# Fitting an antibody to the charged helices of a BolA protein

The site on this bacterial BolA family transcriptional regulator poses a mixed chemical problem. Its helices and adjoining loops interleave lysines, an arginine and several acidic residues with small nonpolar patches. An antibody has to cover those patches while leaving the charged groups access to a partner or to water.

The target sequence: MNYVHKIDKLLRECFEPIFLEVIDESELHRGHTGFKEGTQTHFKILISAKIFEKMPRVARERAIHKALGSSIMQDIHALSIKFQ

The starting antibody Fv: VH: DVQLQESGPSLVKPSQTLSLTCSVTGDSIINFQWSWIRKFPGNRLEYMGFVSVSGSTHYNPSLKSRISITRDTSKNQYYLDLNSVTTEDTATYYCANHQLEYWGQGTLVTVSA VL: DIVLTQSPATLSVTPGNSVSLSCRASQSVSDELHWYQQKSHESPRLLIKYASSLESGIPSRFSGSGSGTDFTLSINSVETEDFGMYFCQQSESRPRTFGGGTKLEIK

Modelled complex:
Amino acid sequence: MNYVHKIDKLLRECFEPIFLEVIDESELHRGHTGFKEGTQTHFKILISAKIFEKMPRVARERAIHKALGSSIMQDIHALSIKFQ
Amino acid sequence: DVQLQESGPSLVKPSQTLSLTCSVTGDSIINFQWSWIRKFPGNRLEYMGFVSVSGSTHYNPSLKSRISITRDTSKNQYYLDLNSVTTEDTATYYCANHQLEYWGQGTLVTVSA
Amino acid sequence: DIVLTQSPATLSVTPGNSVSLSCRASQSVSDELHWYQQKSHESPRLLIKYASSLESGIPSRFSGSGSGTDFTLSINSVETEDFGMYFCQQSESRPRTFGGGTKLEIK
């Protein structure tokens, strides 16, 4: 239900970010494929962490997906990640 | 897919260090957080701790400074060291990912004189 | 530590009947309550995440409900493969903790 909180908590546990903001962008995608009224379907992550300096972008995204786990990844429709 | 296998001694003497290895196949451990869990006789489960992607560790306070979780990314392995064991540390030990979705088969460690 | 109290400790059921297993937390865990099955000589198997989210590959006869402190795992029309131990686990507060388990056995 509170996916912003779940995502924020997991990313802080796993990466110890210098900066982290999790944004529910579900309303911005009204009328697009995968939008469902009244649900949390589209999220944006703004993140910077020291460990990411050692990782190529594809590895960073894989690590984030694995940190969230299959349950969250199956329940959300879209995840956008911006590295700071 | 991702598979985990615990290994190490099945018998450890009191006051010694219990050392276990979790070997991971199917993905690189740098992409995951790894946890250790144990199951005591009588079916009580205890979450022991995990190591994060950054290498930071997070331990159950009940284990205080006795526990150490480390990793070797070149071998794709995680490790558990539990110091100063007593017979109360007799348990089946599991490794699992942070979200506890994938578990190893478990290894029984008996602490006995 | 958050204590999770599971009841009953043992539940005897005839295959085909439905059952409910209880997990009560000593303080609110929101929806951060998960359910596992463990059969003899096997590792725990995740059934339900976040109180009510059924894991992929788990039969739809399993369902979870509750929030805060009171949670229920329901099994509609129990099958012979369902017998074993069931554990709840919370991830709201560190350390993560498990309930004491409910043994589901054939009547």
């Amino acid at each position: 239900m509170n996916y912003v909180h779940k995502i924020d908590k997991l990313l802080r546990e796993c990466f110890e970010p210098i900066f982290l903001e999790v944004i529910d962008e579900s309303e911005l995608h009204r009328g697009h494929t995968g939008f469902k009224e009244g649900t949390q379907t589209h999220f944006k992550i703004l993140i910077s962490a020291k460990i990411f300096e050692k990782m190529p972008r594809v590895a960073r995204e894989r690590a984030i997906h694995k940190a969230l786990g299959s349950s969250i990844m199956q329940d959300i429709h879209a995840l956008s990640i911006k590295f700071q | 897919d991702v598979q985990l296998q615990e290994s190490g001694p099945s018998l450890v003497k009191p006051s010694q260090t219990l050392s276990l290895t979790c070997s991971v196949t199917g993905d690189s451990i740098i992409n995951f957080q790894w946890s250790w869990i144990r199951k005591f006789p009588g079916n009580r489960l205890e979450y022991m701790g995990f190591v994060s992607v950054s290498g930071s560790t997070h331990y159950n306070p009940s284990l205080k400074s006795r526990i150490s979780i480390t990793r070797d990314t070149s071998k794709n392995q995680y490790y558990l060291d539990l110091n100063s064991v007593t017979t109360e540390d007799t348990a089946t030990y599991y490794c699992a990912n942070h979200q506890l979705e994938y578990w190893g088969q478990g290894t029984l460690v008996t602490v006995s004189a | 530590d958050i204590v999770l109290t599971q009841s009953p400790a043992t539940l005897s059921v005839t295959p085909g009947n439905s059952v409910s297993l209880s997990c009560r937390a000593s303080q609110s865990v929101s929806d951060e309550l998960h359910w596992y099955q463990q059969k003899s000589h096997e590792s725990p198997r995740l059934l339900i995440k976040y109180a009510s989210s059924l894991e992929s590959g788990i039969p739809s006869r399993f369902s979870g409900s509750g929030s805060g402190t009171d949670f229920t795992l329901s099994i509609n029309s129990v099958e012979t493969e369902d017998f074993g131990m069931y554990f709840c686990q919370q991830s709201e507060s560190r350390p993560r903790t498990f309930g004491g388990g409910t043994k589901l056995e054939i009547k």

Residues are numbered sequentially along each chain, without an antibody numbering scheme. Each candidate makes replacements in the baseline, the best design so far, and is compared with it. All structures and binding effects here are computed, and none has been checked by experiment.

## The heavy-chain CDR-H1 and CDR-H2 loops

What does heavy-chain V53L do in CDR-H2?

Result: Predicted affinity holds about level, and the baseline stays. Leucine rests against target F15 as valine does, while heavy-chain S52 loses contact with target C14. The extra carbon finds no new partner.

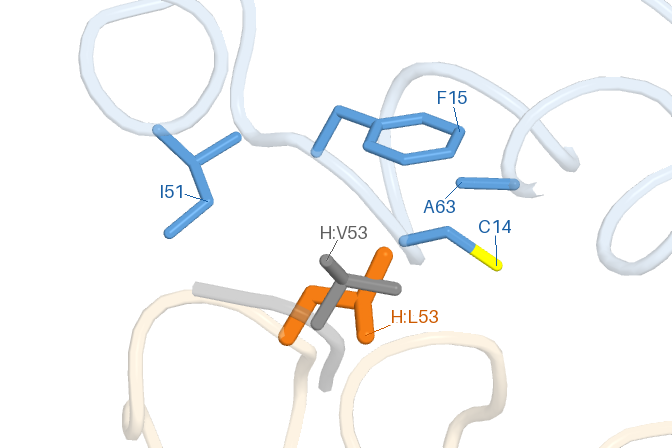
Heavy-chain V53L near target C14, F15, I51 and A63, with the old side chain in gray, the new one in orange and target residues in blue. Here and below, any dashes link polar atoms that lie close in one sampled model; the description keeps to bonds found in a majority of the models.

How does heavy-chain N31F, in CDR-H1, fare?

Result: Predicted affinity rises sharply, and this becomes the baseline. Asparagine only grazes target A59, R62, A63 and K66, whereas phenylalanine settles against A59, R62 and A63. Alanines and an arginine's hydrocarbon stem plausibly make a good seat for a flat ring.

CDR-H2 engages more closely too: heavy-chain V53 gains contact with target C14, and heavy-chain S54 meets target F15 and forms a backbone-to-backbone hydrogen bond with C14. Heavy-chain Q99 gives up contact with target L10 and L68.

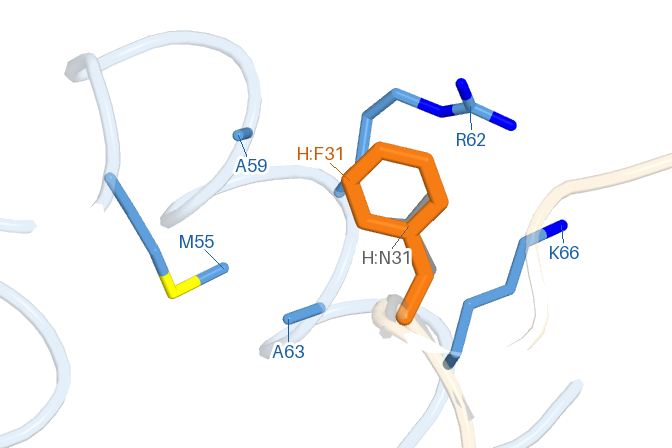
Heavy-chain N31F beside target M55, A59, R62, A63 and K66.

What about heavy-chain F32S/F50Y, spanning CDR-H1 and CDR-H2?

Result: Predicted affinity is essentially unchanged, so neither replacement is kept. Serine largely gives up phenylalanine's contact with target K66, and tyrosine at 50 only brushes target E13. Heavy-chain S54 loses C14 and F15, and light-chain R94 loses its salt bridge to E13. However, heavy-chain D27 and F31 both pick up K66, which may offset the losses.

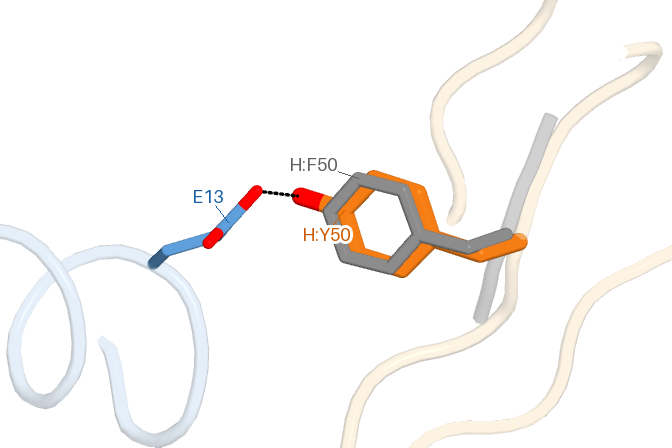
Heavy-chain F50Y next to target E13.

What happens with arginines in CDR-H2, heavy-chain F50R/S56R?

Result: Predicted affinity falls. R56 turns serine's hydrogen bond with target E16 into a salt bridge, and heavy-chain D27 pairs with target K66. But R50 scarcely reaches target E13, where phenylalanine made contact, and heavy-chain V53 and S54 lose their backbone bonds to C14. Exposed charge pairs may be poor compensation for that close fit, though neither arginine can be blamed separately.

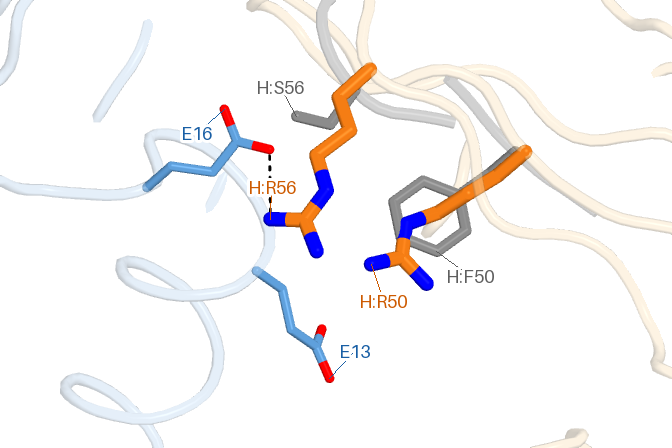
Heavy-chain F50R/S56R with target E13 and E16.

How does CDR-H1 respond to heavy-chain D27Y?

Result: Predicted affinity drops steeply. Tyrosine lies against target R62 and K66 but cannot reproduce aspartate's salt bridge with R62. Heavy-chain F31 leaves R62 for target M55, and heavy-chain S54 loses C14 and F15. New contacts elsewhere do not make up the difference, suggesting that the negative charge helps position the loop beside this basic patch.

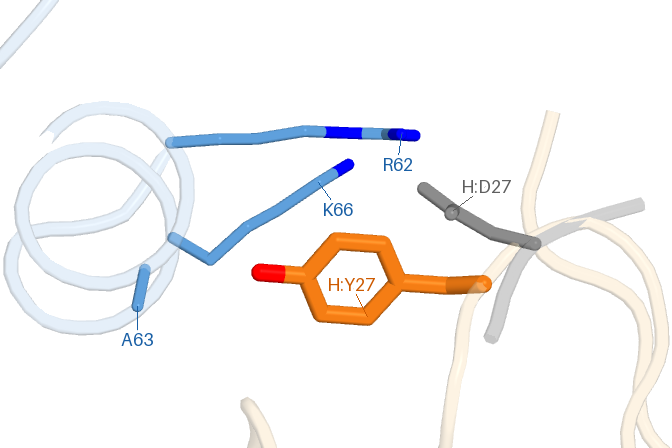
Heavy-chain D27Y beside target R62, A63 and K66.

What does heavy-chain F31M do in the same loop?

Result: Predicted affinity declines, and phenylalanine stays. Methionine keeps target A59 but lets go of R62 and A63, while heavy-chain F50 and H98 lose their nonpolar contact with target E13. Since asparagine also does worse here, the site seems to reward a broad, rigid ring beyond simple hydrophobicity.

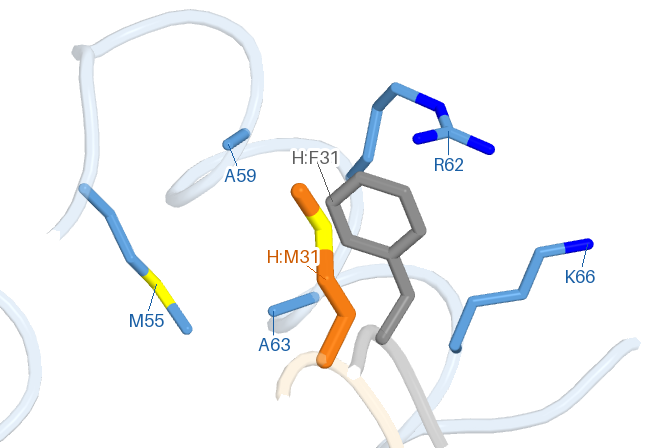
Heavy-chain F31M with target M55, A59, R62, A63 and K66.

Back in CDR-H2, what comes of heavy-chain V53I?

Result: This lowers predicted affinity. Isoleucine retains target F15 but loses valine's contact and backbone bond with C14, and neighboring S54 comes away from both target residues. One extra methylene may be enough to hold the loop off the target backbone.

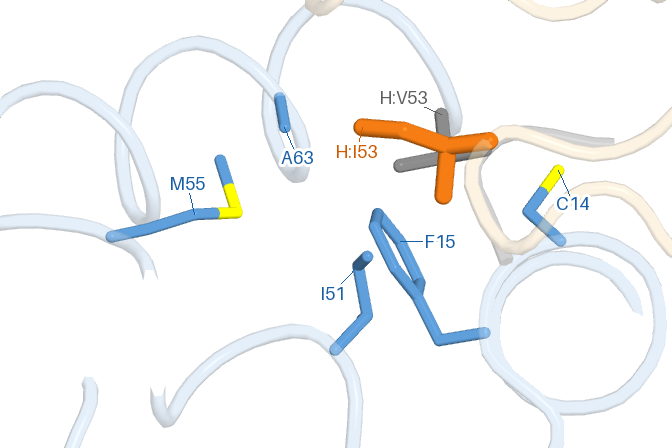
Heavy-chain V53I near target C14, F15, I51, M55 and A63.

What if heavy-chain V53F is paired with light-chain E92D, in CDR-L3?

Result: There is a large fall in predicted affinity. Phenylalanine only skims target C14 and I51, losing valine's backbone bond and F15 contact, and heavy-chain S52 and S54 also leave C14. The shorter D92 keeps its backbone hydrogen bond to target K9 but loses the salt bridge, which light-chain E32 takes up. Excess bulk and reduced reach could both contribute.

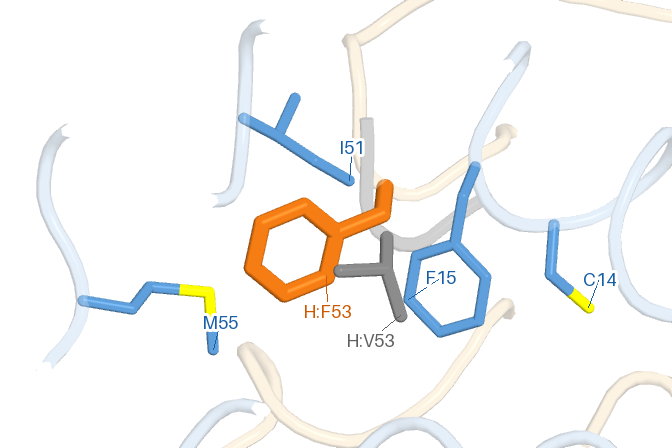
Heavy-chain V53F near target C14, F15, I51 and M55.

## The heavy chain around target S70 and C14

How does heavy-chain E101N play out in CDR-H3?

Result: Predicted affinity goes down. Glutamate hydrogen bonds to the side chain and backbone of target S70, while asparagine finds no lasting partner on the target. Light-chain E55 loses its own bond to S70 as well. The shorter, neutral side chain probably lacks the reach and accepting strength of the carboxylate.

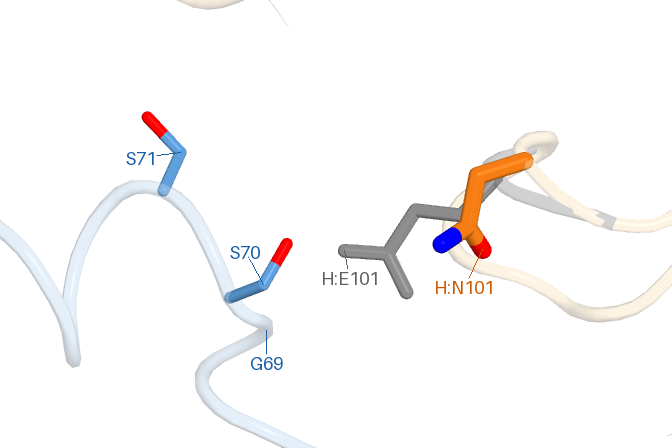
Heavy-chain E101N beside target G69, S70 and S71.

What is the effect of heavy-chain S52G/V53I in CDR-H2?

Result: Predicted affinity falls a long way. Glycine loses serine's contact with target C14. Isoleucine touches target F15 and I51, but the backbone bonds from positions 53 and 54 to C14 disappear, and heavy-chain F31 shifts from target R62 to M55. The fall exceeds that of V53I alone, suggesting that serine helps support the loop, at least with isoleucine beside it.

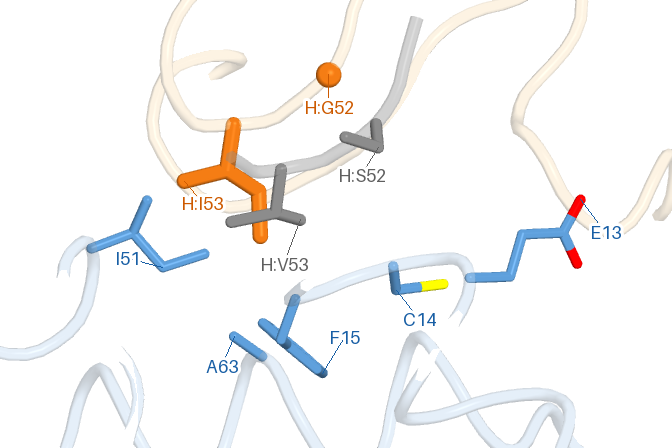
Heavy-chain S52G/V53I with target E13, C14, F15, I51 and A63.

## Light-chain CDR-L2 and the heavy-chain loops across the site

What follows from light-chain Y50F, in CDR-L2?

Result: Removing the hydroxyl reduces predicted affinity. The ring still lies against target M1, K6 and I72, but contact with S71 is gone, so tyrosine's polar tip appears to suit that serine. Heavy-chain S54 also loses C14 and F15, a distant change that the local contacts do not explain.

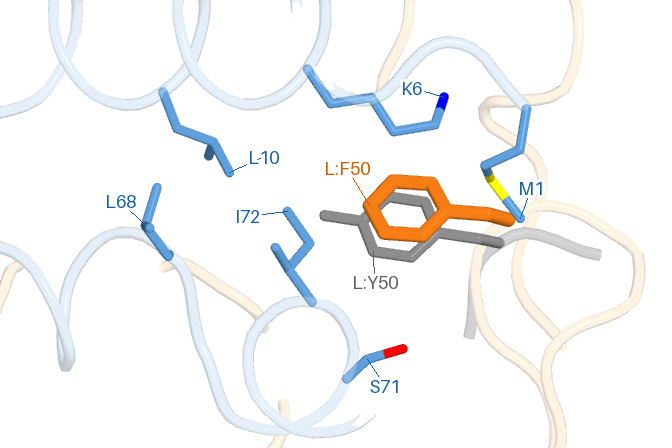
Light-chain Y50F among target M1, K6, L10, L68, S71 and I72.

How do heavy-chain F32Y in CDR-H1 and light-chain S53N in CDR-L2 fare together?

Result: Predicted affinity rises, and both replacements join the baseline. Light-chain S53 only brushes target M1, S71 and D75, whereas the longer asparagine hydrogen bonds to S71 and D75. An amide, able to donate and accept, suits that polar pair. Heavy-chain Y32 preserves the ring's contact with target K66, and heavy-chain H98 loses nonpolar contact with target E13. The new bonds are a plausible source of the gain, but neither replacement is tested alone.

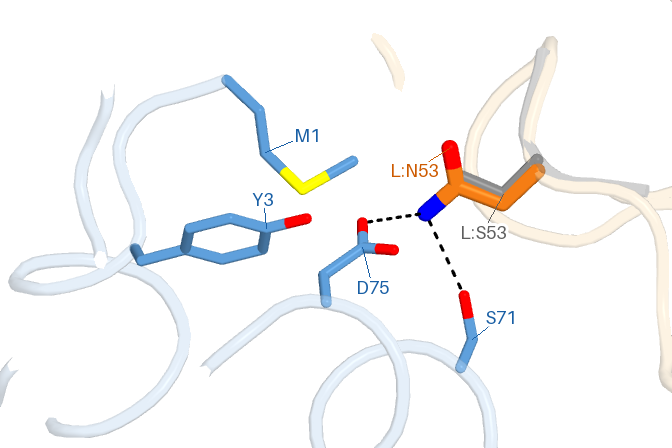
Light-chain S53N beside target M1, Y3, S71 and D75.

What does heavy-chain V53L do on this baseline?

Result: This time predicted affinity falls. Leucine again keeps target F15, but valine's contact and backbone bond with C14 are lost, along with heavy-chain S54's hold on C14 and F15. The same replacement was neutral in the starting design, perhaps because the loop had less of this close fit to lose.

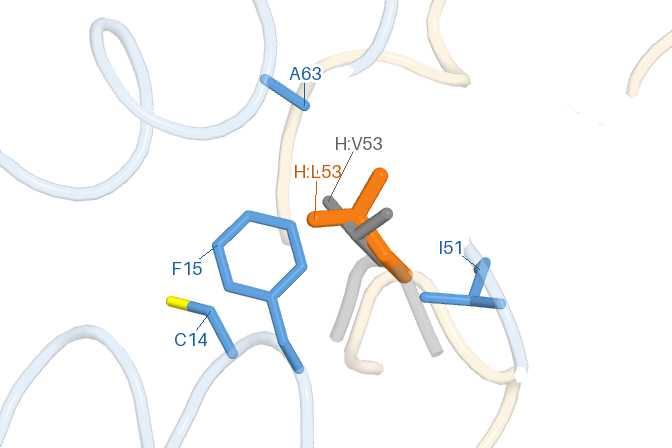
Heavy-chain V53L near target C14, F15, I51 and A63.

What about heavy-chain V53I combined with light-chain N53Q?

Result: The pair lowers predicted affinity. Isoleucine touches target C14 and F15, yet the backbone bonds to C14 are again missing. Glutamine trades asparagine's bonds to target S71 and D75 for contact with M1 and a hydrogen bond to Y3. Because V53I was already unfavorable alone, the cost of the longer amide is uncertain.

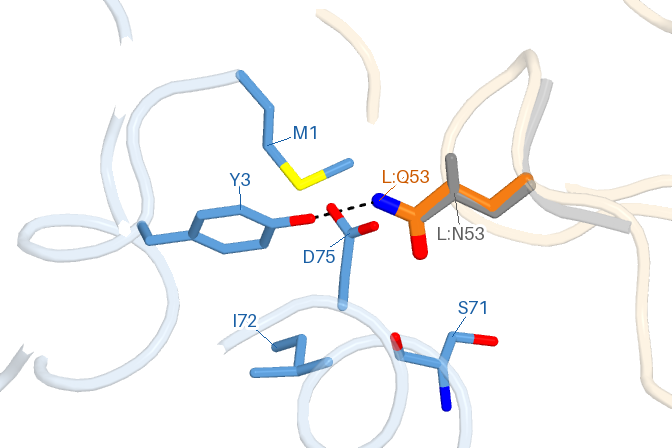
Light-chain N53Q with target M1, Y3, S71, I72 and D75.

Where does heavy-chain I30F, in CDR-H1, lead when joined with light-chain Y50R?

Result: Predicted affinity slips below the baseline's. F30 rests against target I51 and M55, where isoleucine only grazed M55. R50 gives up tyrosine's contact with target M1 and K6, but hydrogen bonds to Y3 and S71 and forms a salt bridge with D75.

Meanwhile, heavy-chain F31 loses target R62, S56 loses its bond to target E16, and E101 loses its bond to the target S70 backbone. The new contacts may come at the expense of established ones, though the replacements' separate effects are unknown.

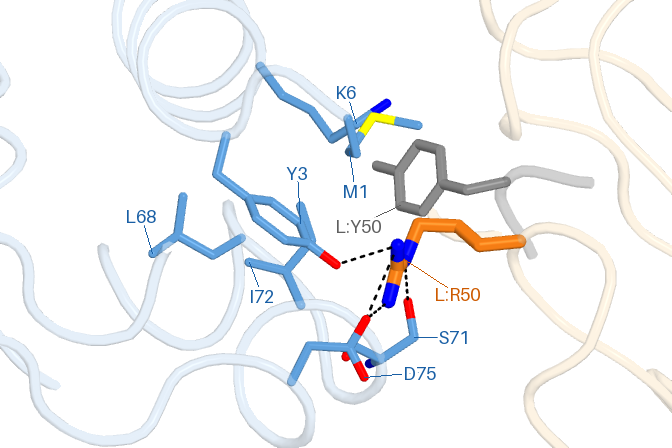
Light-chain Y50R among target M1, Y3, K6, L68, S71, I72 and D75.

## The whole interface

The best design carries heavy-chain N31F/F32Y and light-chain S53N. Its predicted affinity is far above the starting design's, and its interface is modeled with confidence.

The final sequence: VH: DVQLQESGPSLVKPSQTLSLTCSVTGDSIIFYQWSWIRKFPGNRLEYMGFVSVSGSTHYNPSLKSRISITRDTSKNQYYLDLNSVTTEDTATYYCANHQLEYWGQGTLVTVSA VL: DIVLTQSPATLSVTPGNSVSLSCRASQSVSDELHWYQQKSHESPRLLIKYASNLESGIPSRFSGSGSGTDFTLSINSVETEDFGMYFCQQSESRPRTFGGGTKLEIK

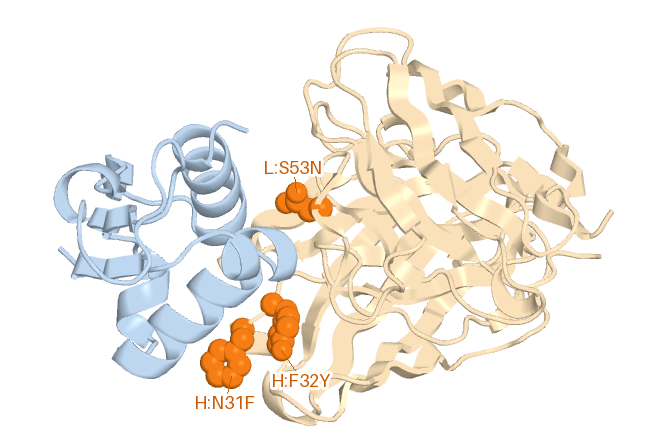
The final complex, with the target in pale blue, the antibody in pale orange and side chains that differ from the start as orange spheres.

On the heavy chain, the predictions favor an aromatic ring at 31 against target A59 and R62, with aspartate at 27 pairing with R62. They favor a compact CDR-H2, where S52, V53 and S54 sit close enough to hydrogen bond with the backbone of target C14. Glutamate at 101 supplies the reach for target S70.

On the light chain, they favor tyrosine at 50 across target M1, K6, S71 and I72. Asparagine at 53, facing S71 and D75, is favored in combination with heavy-chain Y32. Light-chain D31, E32 and E92 meet target K6 and K9, and light-chain R94 meets E13, although these charge pairs are not tested individually.

The predictions discourage enlarging heavy-chain V53, replacing the acids at heavy-chain 27 and 101 with neutral residues, and removing the hydroxyl from light-chain Y50. They also caution against new salt bridges or bulky contacts that come at the cost of the existing fit at target C14 and R62.